# Mutating a nanobody against a DUF2007 protein

The target was a DUF2007 domain-containing protein from Bacteroidales. Its binding site combined helices, a strand and neighbouring loops.

Target sequence: MDELVTLKSADFEANLAIAKSFLIDNGIDCVVNGEYLTVYTAGLGTARLQVRSEDYRRAAELLIEGGFAKREDFDFEKYQ

Starting nanobody: EVQLVESGGGLVQPGRSLTLSCAASGSLSDAYFYGWYRQAPGKQRELVAAILRRIIYYADSVKGRFTISRDNAKNSIYLQMNSLRPEDTALYYCARIDPLLSRVDYWGQGTQVTVSS

A model of the two together, with the target as the first chain:
């Protein structure tokens, strides 16, 4: 399964830079993509840190270990 | 409540060095990154460097030229800036970054760095 899945979101891409760099340093390919709803300026310009679905579990464990997330932020049953 | 106070900015010629300091009002936490953002006129604010324990981040534009460090005994964070270029001209902010929420929870007031002939 090669689809991109979201691990973490933030208000600004710059705020995901550390987590992205950490995953890359640990051998996980990842990207940060932006999503903007300019017509609905609800303050939801959300940046998303994404990985391949096959990397979801390992990337999630790394983020937890690094202090970037809690276990409850992930659905480990979804991408076993 | 944490206060962050920057110092060390100034006017320097290209190719020279400058050290920025950030003093925190209390002990530095091992649960948060401390780092430096910068914003040049007409540009978006960018994360320059950040440090938490052994995890260190540098923006690509400063790798090899800038070094971040932290001194827990002095509750201080430092940014050593070598080989400065005109494009490094910006207002530099010290920040405490919550890695769980992926946001800055405390900002300094900023210190100006100007690199020009």
């Amino acid at each position: 399964m090669d689809e991109l899945v979201t691990l973490k979101s933030a208000d600004f891409e710059a705020n995901l830079a550390i987590a992205k760099s950490f995953l890359i340093d640990n051998g996980i390919d990842c990207v940060v993509n932006g999503e903007y709803l300019t017509v609905y300026t609800a303050g939801l310009g959300t940046a998303r840190l994404q990985v391949r679905s096959e990397d979801y579990r390992r990337a999630a464990e790394l983020l937890i270990e690094g202090g970037f997330a809690k276990r409850e932020d992930f659905d480990f049953e979804k991408y076993q | 409540e944490v206060q962050l106070v920057e110092s060390g900015g100034g006017l320097v010629q290209p190719g020279r060095s400058l050290t920025l300091s950030c003093a925190a009002s209390g002990s530095l936490s091992d649960a948060y990154f401390y780092g430096w953002y910068r914003q040049a006129p007409g540009k978006q604010r960018e994360l320059v460097a950040a440090i938490l324990r052994r995890i260190i981040y540098y923006a690509d534009s400063v790798k090899g030229r800038f070094t971040i460090s932290r001194d827990n005994a002095k509750n201080s964070i430092y940014l050593q800036m070598n080989s400065l270029r005109p494009e490094d001209t910006a207002l530099y902010y010290c920040a405490r970054i919550d890695p769980l929420l992926s946001r800055v929870d405390y900002w300094g007031q900023g210190t100006q760095v100007t690199v020009s002939s």

Numbering is sequential along each chain, and residues belong to the binder unless labelled as the target's. Every structure and binding outcome here came from computation, not experiment.

Initially, F33 in CDR1, framework L47, and A50 and Y57 in CDR2 surrounded target I18, while I55 lay against target F22. Framework Y37 hydrogen-bonded to target N15. In CDR3, P99 and L100 covered the target's G67–K70 loop, and both made backbone hydrogen bonds to target K8. Each variant was built on the best design so far, called the template.

## S102T

Within the binder, the S102T change greatly decreased predicted affinity. In CDR3, S102 had hydrogen-bonded to target K8 and nestled against target N15, bonding to it through the backbone. The threonine variant could not be placed reliably, so crowding by its extra methyl group was only a possible explanation. Serine stayed.

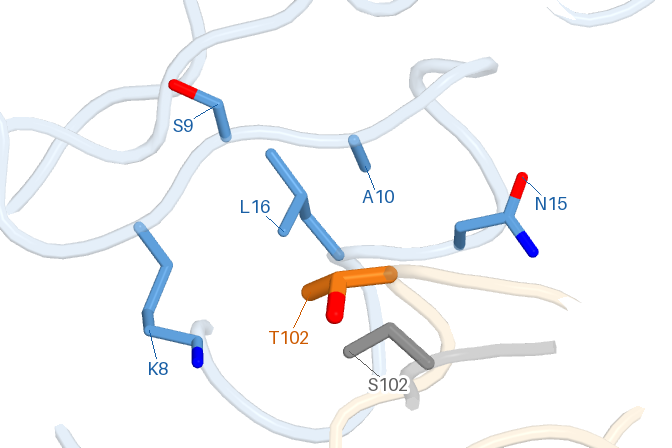
S102T near target K8 and N15, with the old side chain gray, the new one orange and target residues blue. Throughout, dashed lines are the polar contacts of just the one model drawn; the text counts only contacts that most of the models share.

## R54S

The R54S variant was expected to bind about as well as the template. Neither residue at this CDR2 position made a lasting target contact, which probably made the charge dispensable. The template kept R54.

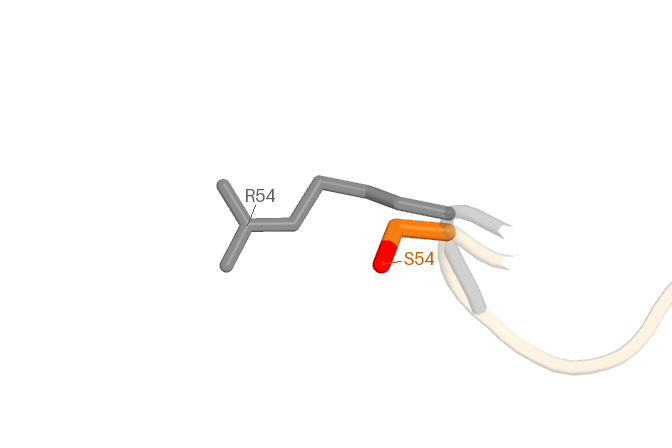
R54S, with no target residue close enough to be drawn.

## S102R

The computed verdict on S102R was sharply reduced binding, and it was discarded. No dependable binding geometry emerged. A long, positive arginine may have fitted poorly where serine had bonded to the target's positive K8.

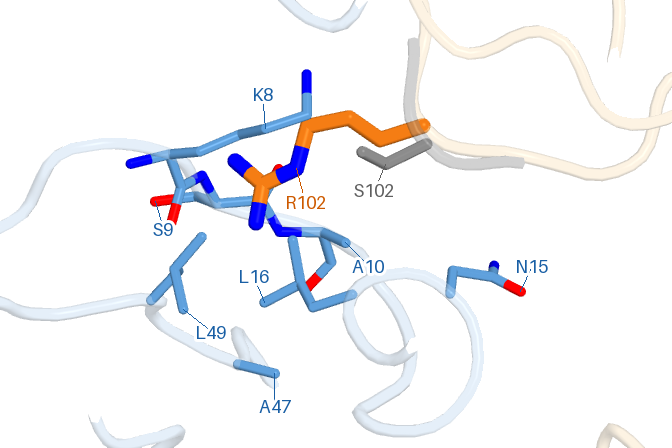
S102R laid onto the template's pose, near target K8, N15 and L16.

## L52R

The L52R change increased predicted affinity and entered the template. Leucine at this CDR2 position had no stable partner, whereas arginine hydrogen-bonded to the backbone of target G66. Arginine's reach and hydrogen-bond donors suit an exposed backbone carbonyl, and this bond apparently outweighed the loss of P99's packing against target G67.

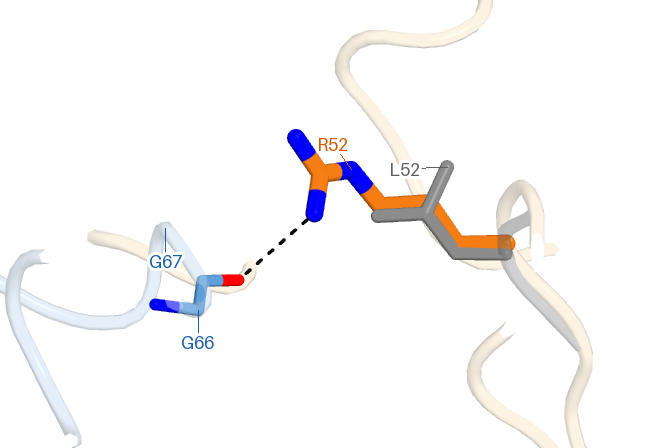
L52R beside target G66 and G67.

## P99A/L100G/V104P

The P99A/L100G/V104P variant was expected to bind less tightly than the template and was dropped. A99 only grazed target G67 and F68, losing proline's backbone bond to target K8. G100 kept its own backbone bond but gave up leucine's packing against target F68, A69 and K70. Position 104 had no persistent contact either way.

Elsewhere, Y37 lost its bond to target N15, and A50 its contact with target I18. Removing nonpolar surface from CDR3 plausibly hurt, although no single mutation could be blamed.

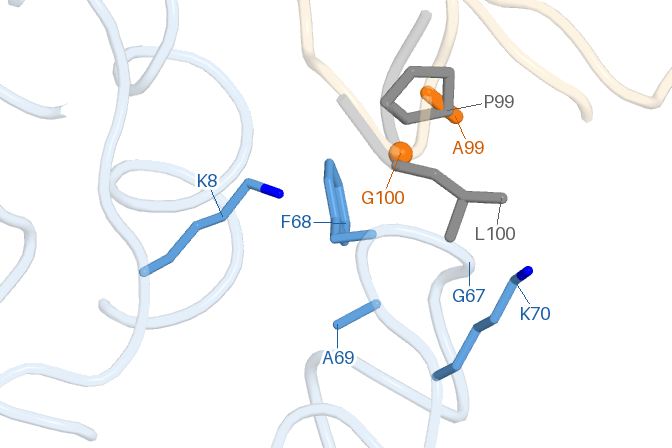
P99A and L100G near target K8 and the target's G67–K70 loop.

## R103S

The modelled verdict on R103S was essentially unchanged binding. Both residues at this CDR3 position merely brushed target N15, so there seemed little to lose. R103 remained.

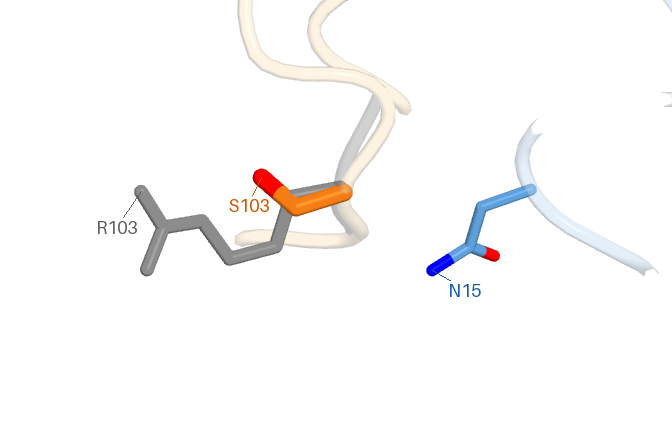
R103S beside target N15.

## S102V

The S102V change lowered predicted affinity and was not kept. Valine packed against target K8, A10 and N15 and preserved the backbone bond to the last of these. However, it lacked serine's hydrogen bond to target K8, and P99's bond to that lysine also disappeared. Added nonpolar contact apparently did not make a branched side chain suitable here.

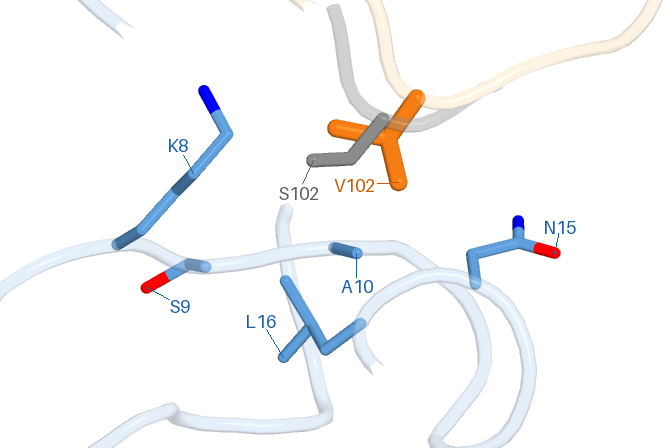
S102V among target K8, A10 and N15.

## L101S/S102D/R103K

The L101S/S102D/R103K variant was predicted to bind more tightly than the template and replaced it. D102 formed a salt bridge with target K8 in place of serine's hydrogen bonds and still rested against target N15. Position 101 had no steady partner before or after, while position 103 shifted its faint contact from target N15 to target D11.

P99 regained its packing against target G67, although Y37 lost its bond to target N15 and A50 its contact with target I18. Charge pairing was a plausible benefit, but the three mutations shared the credit.

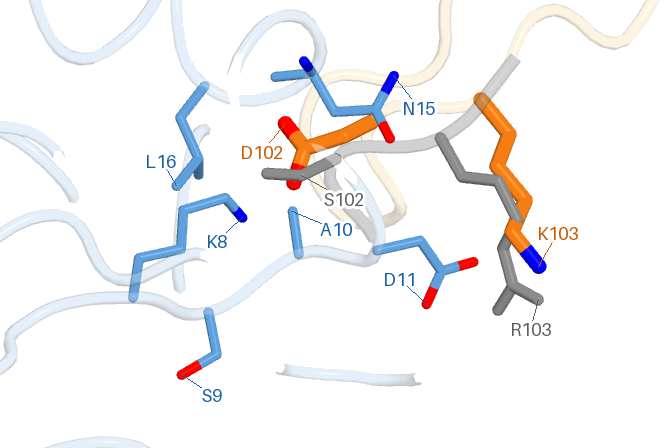
S102D and R103K near target K8, D11 and N15.

## R52L/D102S/K103R

The computed verdict on R52L/D102S/K103R was greatly reduced binding, so the template stood. L52 only skimmed target G66, where arginine had made a hydrogen bond. S102 traded the salt bridge with target K8 for hydrogen bonds to target N15. R103 gained a salt bridge with target D11, but the new contacts seemingly could not offset the losses.

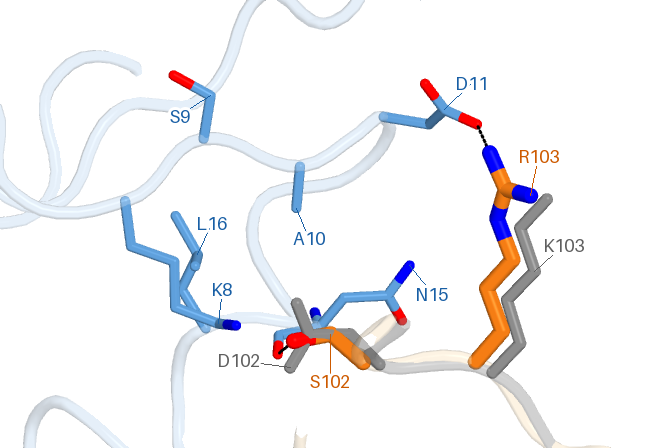
D102S and K103R near target K8, D11 and N15.

## L100E

The L100E change decreased modelled affinity and was rejected. Leucine had lain against target A69 and K70. Glutamate kept the backbone bond to target K8 and formed a salt bridge with target K70, but lost the alanine contact and approached the target's negative D73. Repulsion and reduced nonpolar packing may have cost more than the ion pair returned.

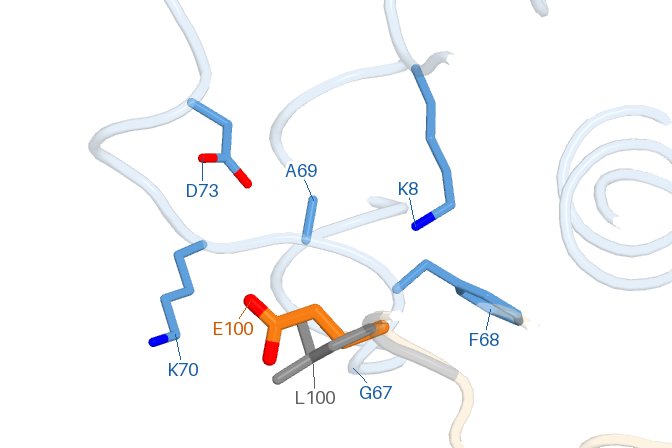
L100E near target K8, A69, K70 and D73.

## R54G/I56T/D102S

The R54G/I56T/D102S variant was expected to bind more weakly than the template and was set aside. In CDR2, position 54 still lacked a stable contact, and position 56 still just brushed target D25. S102 bonded to the backbone of target N15 but lost the salt bridge to target K8. That was the clearest contact change, though the other mutations could have altered CDR2's shape.

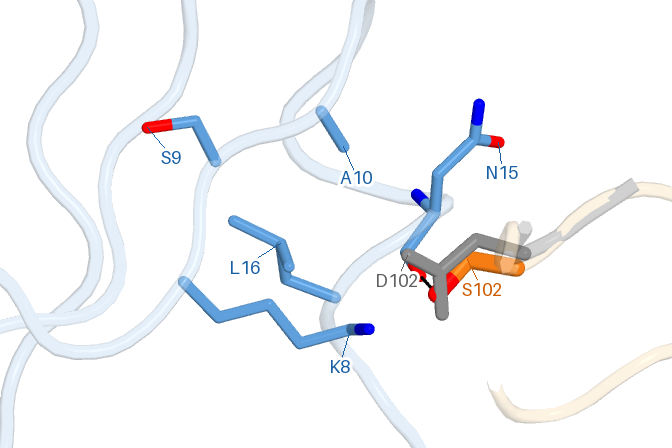
D102S beside target K8 and N15.

## D102G

The predicted verdict on D102G was improved binding, and glycine joined the template. The contacts did not explain this. The salt bridge to target K8 vanished, as did P99's backbone bond to it, and G102 hardly reached target N15. Glycine may have relieved crowding or allowed a more comfortable backbone conformation in CDR3.

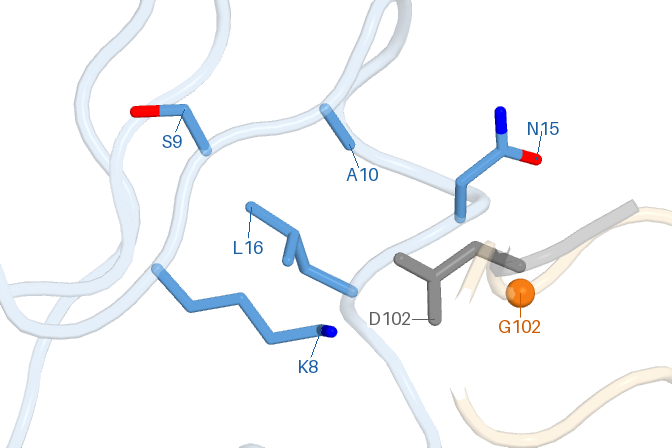
D102G beside target K8 and N15.

## R52I/R54S/G102S

Together, the R52I/R54S/G102S changes greatly decreased predicted affinity and were not carried forward. The variant had no reliable placement from which to read contacts. Isoleucine could not supply arginine's side-chain bond to target G66, and serine restored a side chain near target N15. R54S alone had been neutral on an earlier template, casting suspicion on the other two.

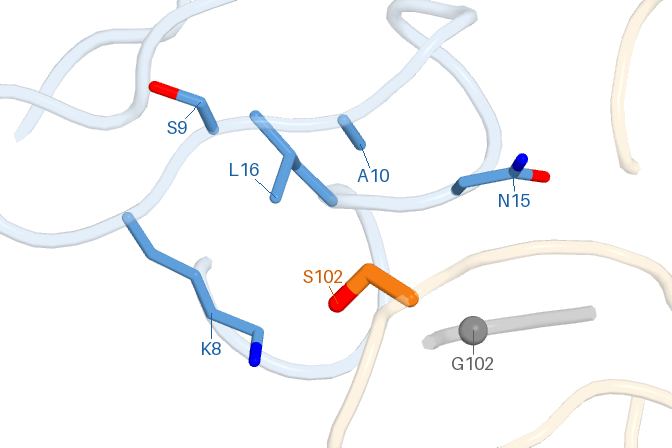
G102S from the triple variant, near target K8 and N15.

## R52L/I55R/S101N

The R52L/I55R/S101N variant was expected to bind far less tightly than the template, which was retained. Its position on the target was uncertain. The mutations removed the arginine that bonded to target G66 and put a charge where I55 had packed against target F22, G66 and F68. Either could have been costly, while S101 had only grazed target N15, but the effects were not separated.

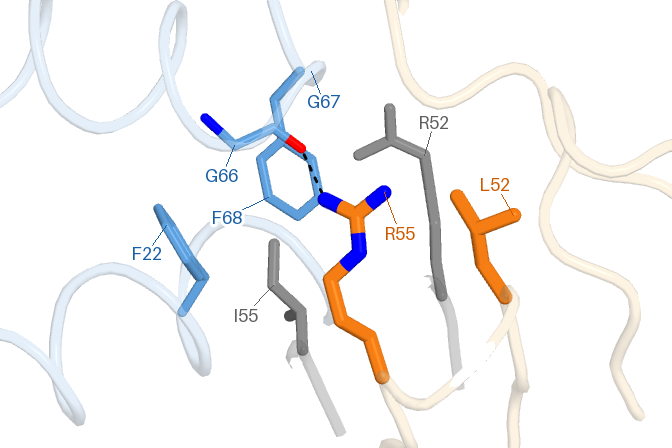
R52L and I55R near target F22, G66 and F68.

## G102S

The computed verdict on G102S alone was reduced binding, so glycine stayed. Serine added packing and two hydrogen bonds with target N15, and P99 recovered its bond to target K8. However, I55 lost contact with target F68. One reading is that the local bonds came at the expense of nonpolar packing elsewhere.

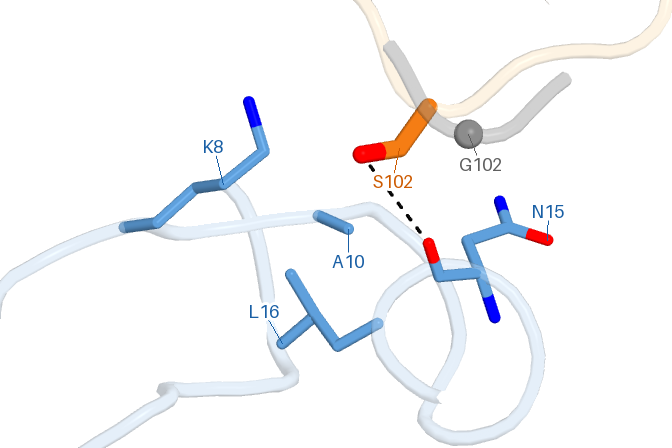
G102S beside target K8, A10, N15 and L16.

## P99L

The P99L change sharply decreased predicted affinity, and proline was kept. Both residues packed against target G67 and F68, so the contacts offered no explanation. Proline's ring restricts the backbone and may have held CDR3 in a suitable shape, consistent with the earlier setback for the variant containing P99A.

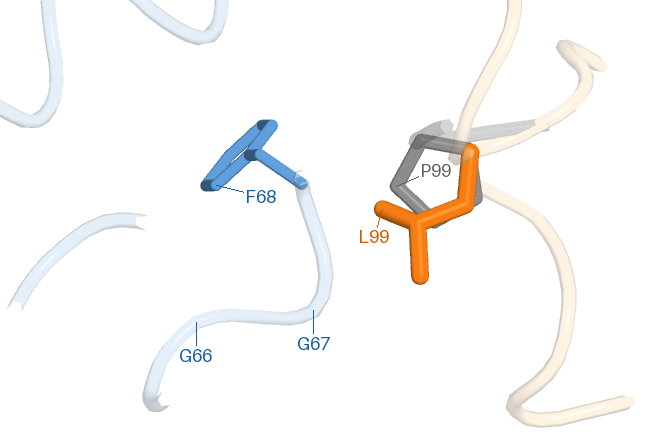
P99L beside target G66, G67 and F68.

## The final design

The best design carried L52R/L101S/S102G/R103K. It was predicted to bind far better than the starting nanobody, and its interface was modelled with confidence.

Final sequence: EVQLVESGGGLVQPGRSLTLSCAASGSLSDAYFYGWYRQAPGKQRELVAAIRRRIIYYADSVKGRFTISRDNAKNSIYLQMNSLRPEDTALYYCARIDPLSGKVDYWGQGTQVTVSS

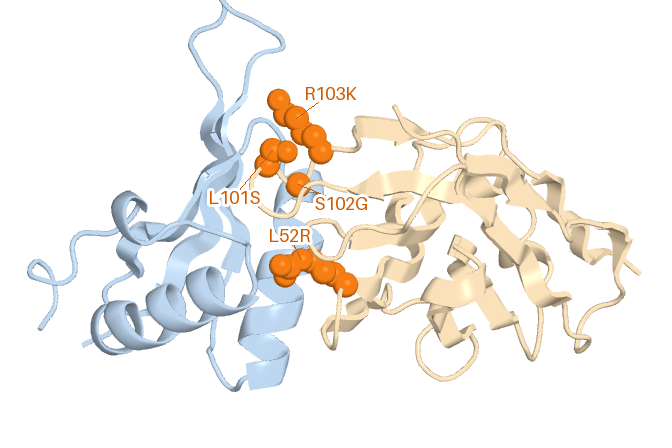
The final complex, with the target pale blue, the binder pale orange and side chains that differ from the start as orange spheres.

## What this target wants from a binder

The predictions favored a nonpolar and aromatic core. F33, L47, Y57 and I97 gathered around target I18, and F33, I55, P99 and L100 around target F68, with I55 also covering target F22. Within this core, only P99 and L100 were mutated alone, and the results supported rigid proline at 99 and hydrophobic leucine at 100, whose backbone bonded to target K8.

Around the core, they favored arginine at 52 to reach the backbone of target G66, and glycine at 102. K103 formed a salt bridge with target D11 in the final model, though its contribution was never isolated. Positions 54 and 103 tolerated serine.

The predictions argued against branched or bulky residues at 102, glutamate at 100, leucine at 99 and, less certainly, a charge at 55. They did not consistently reward extra hydrogen bonds or salt bridges, and appeared to depend more on preserving the packing and fit of the loops.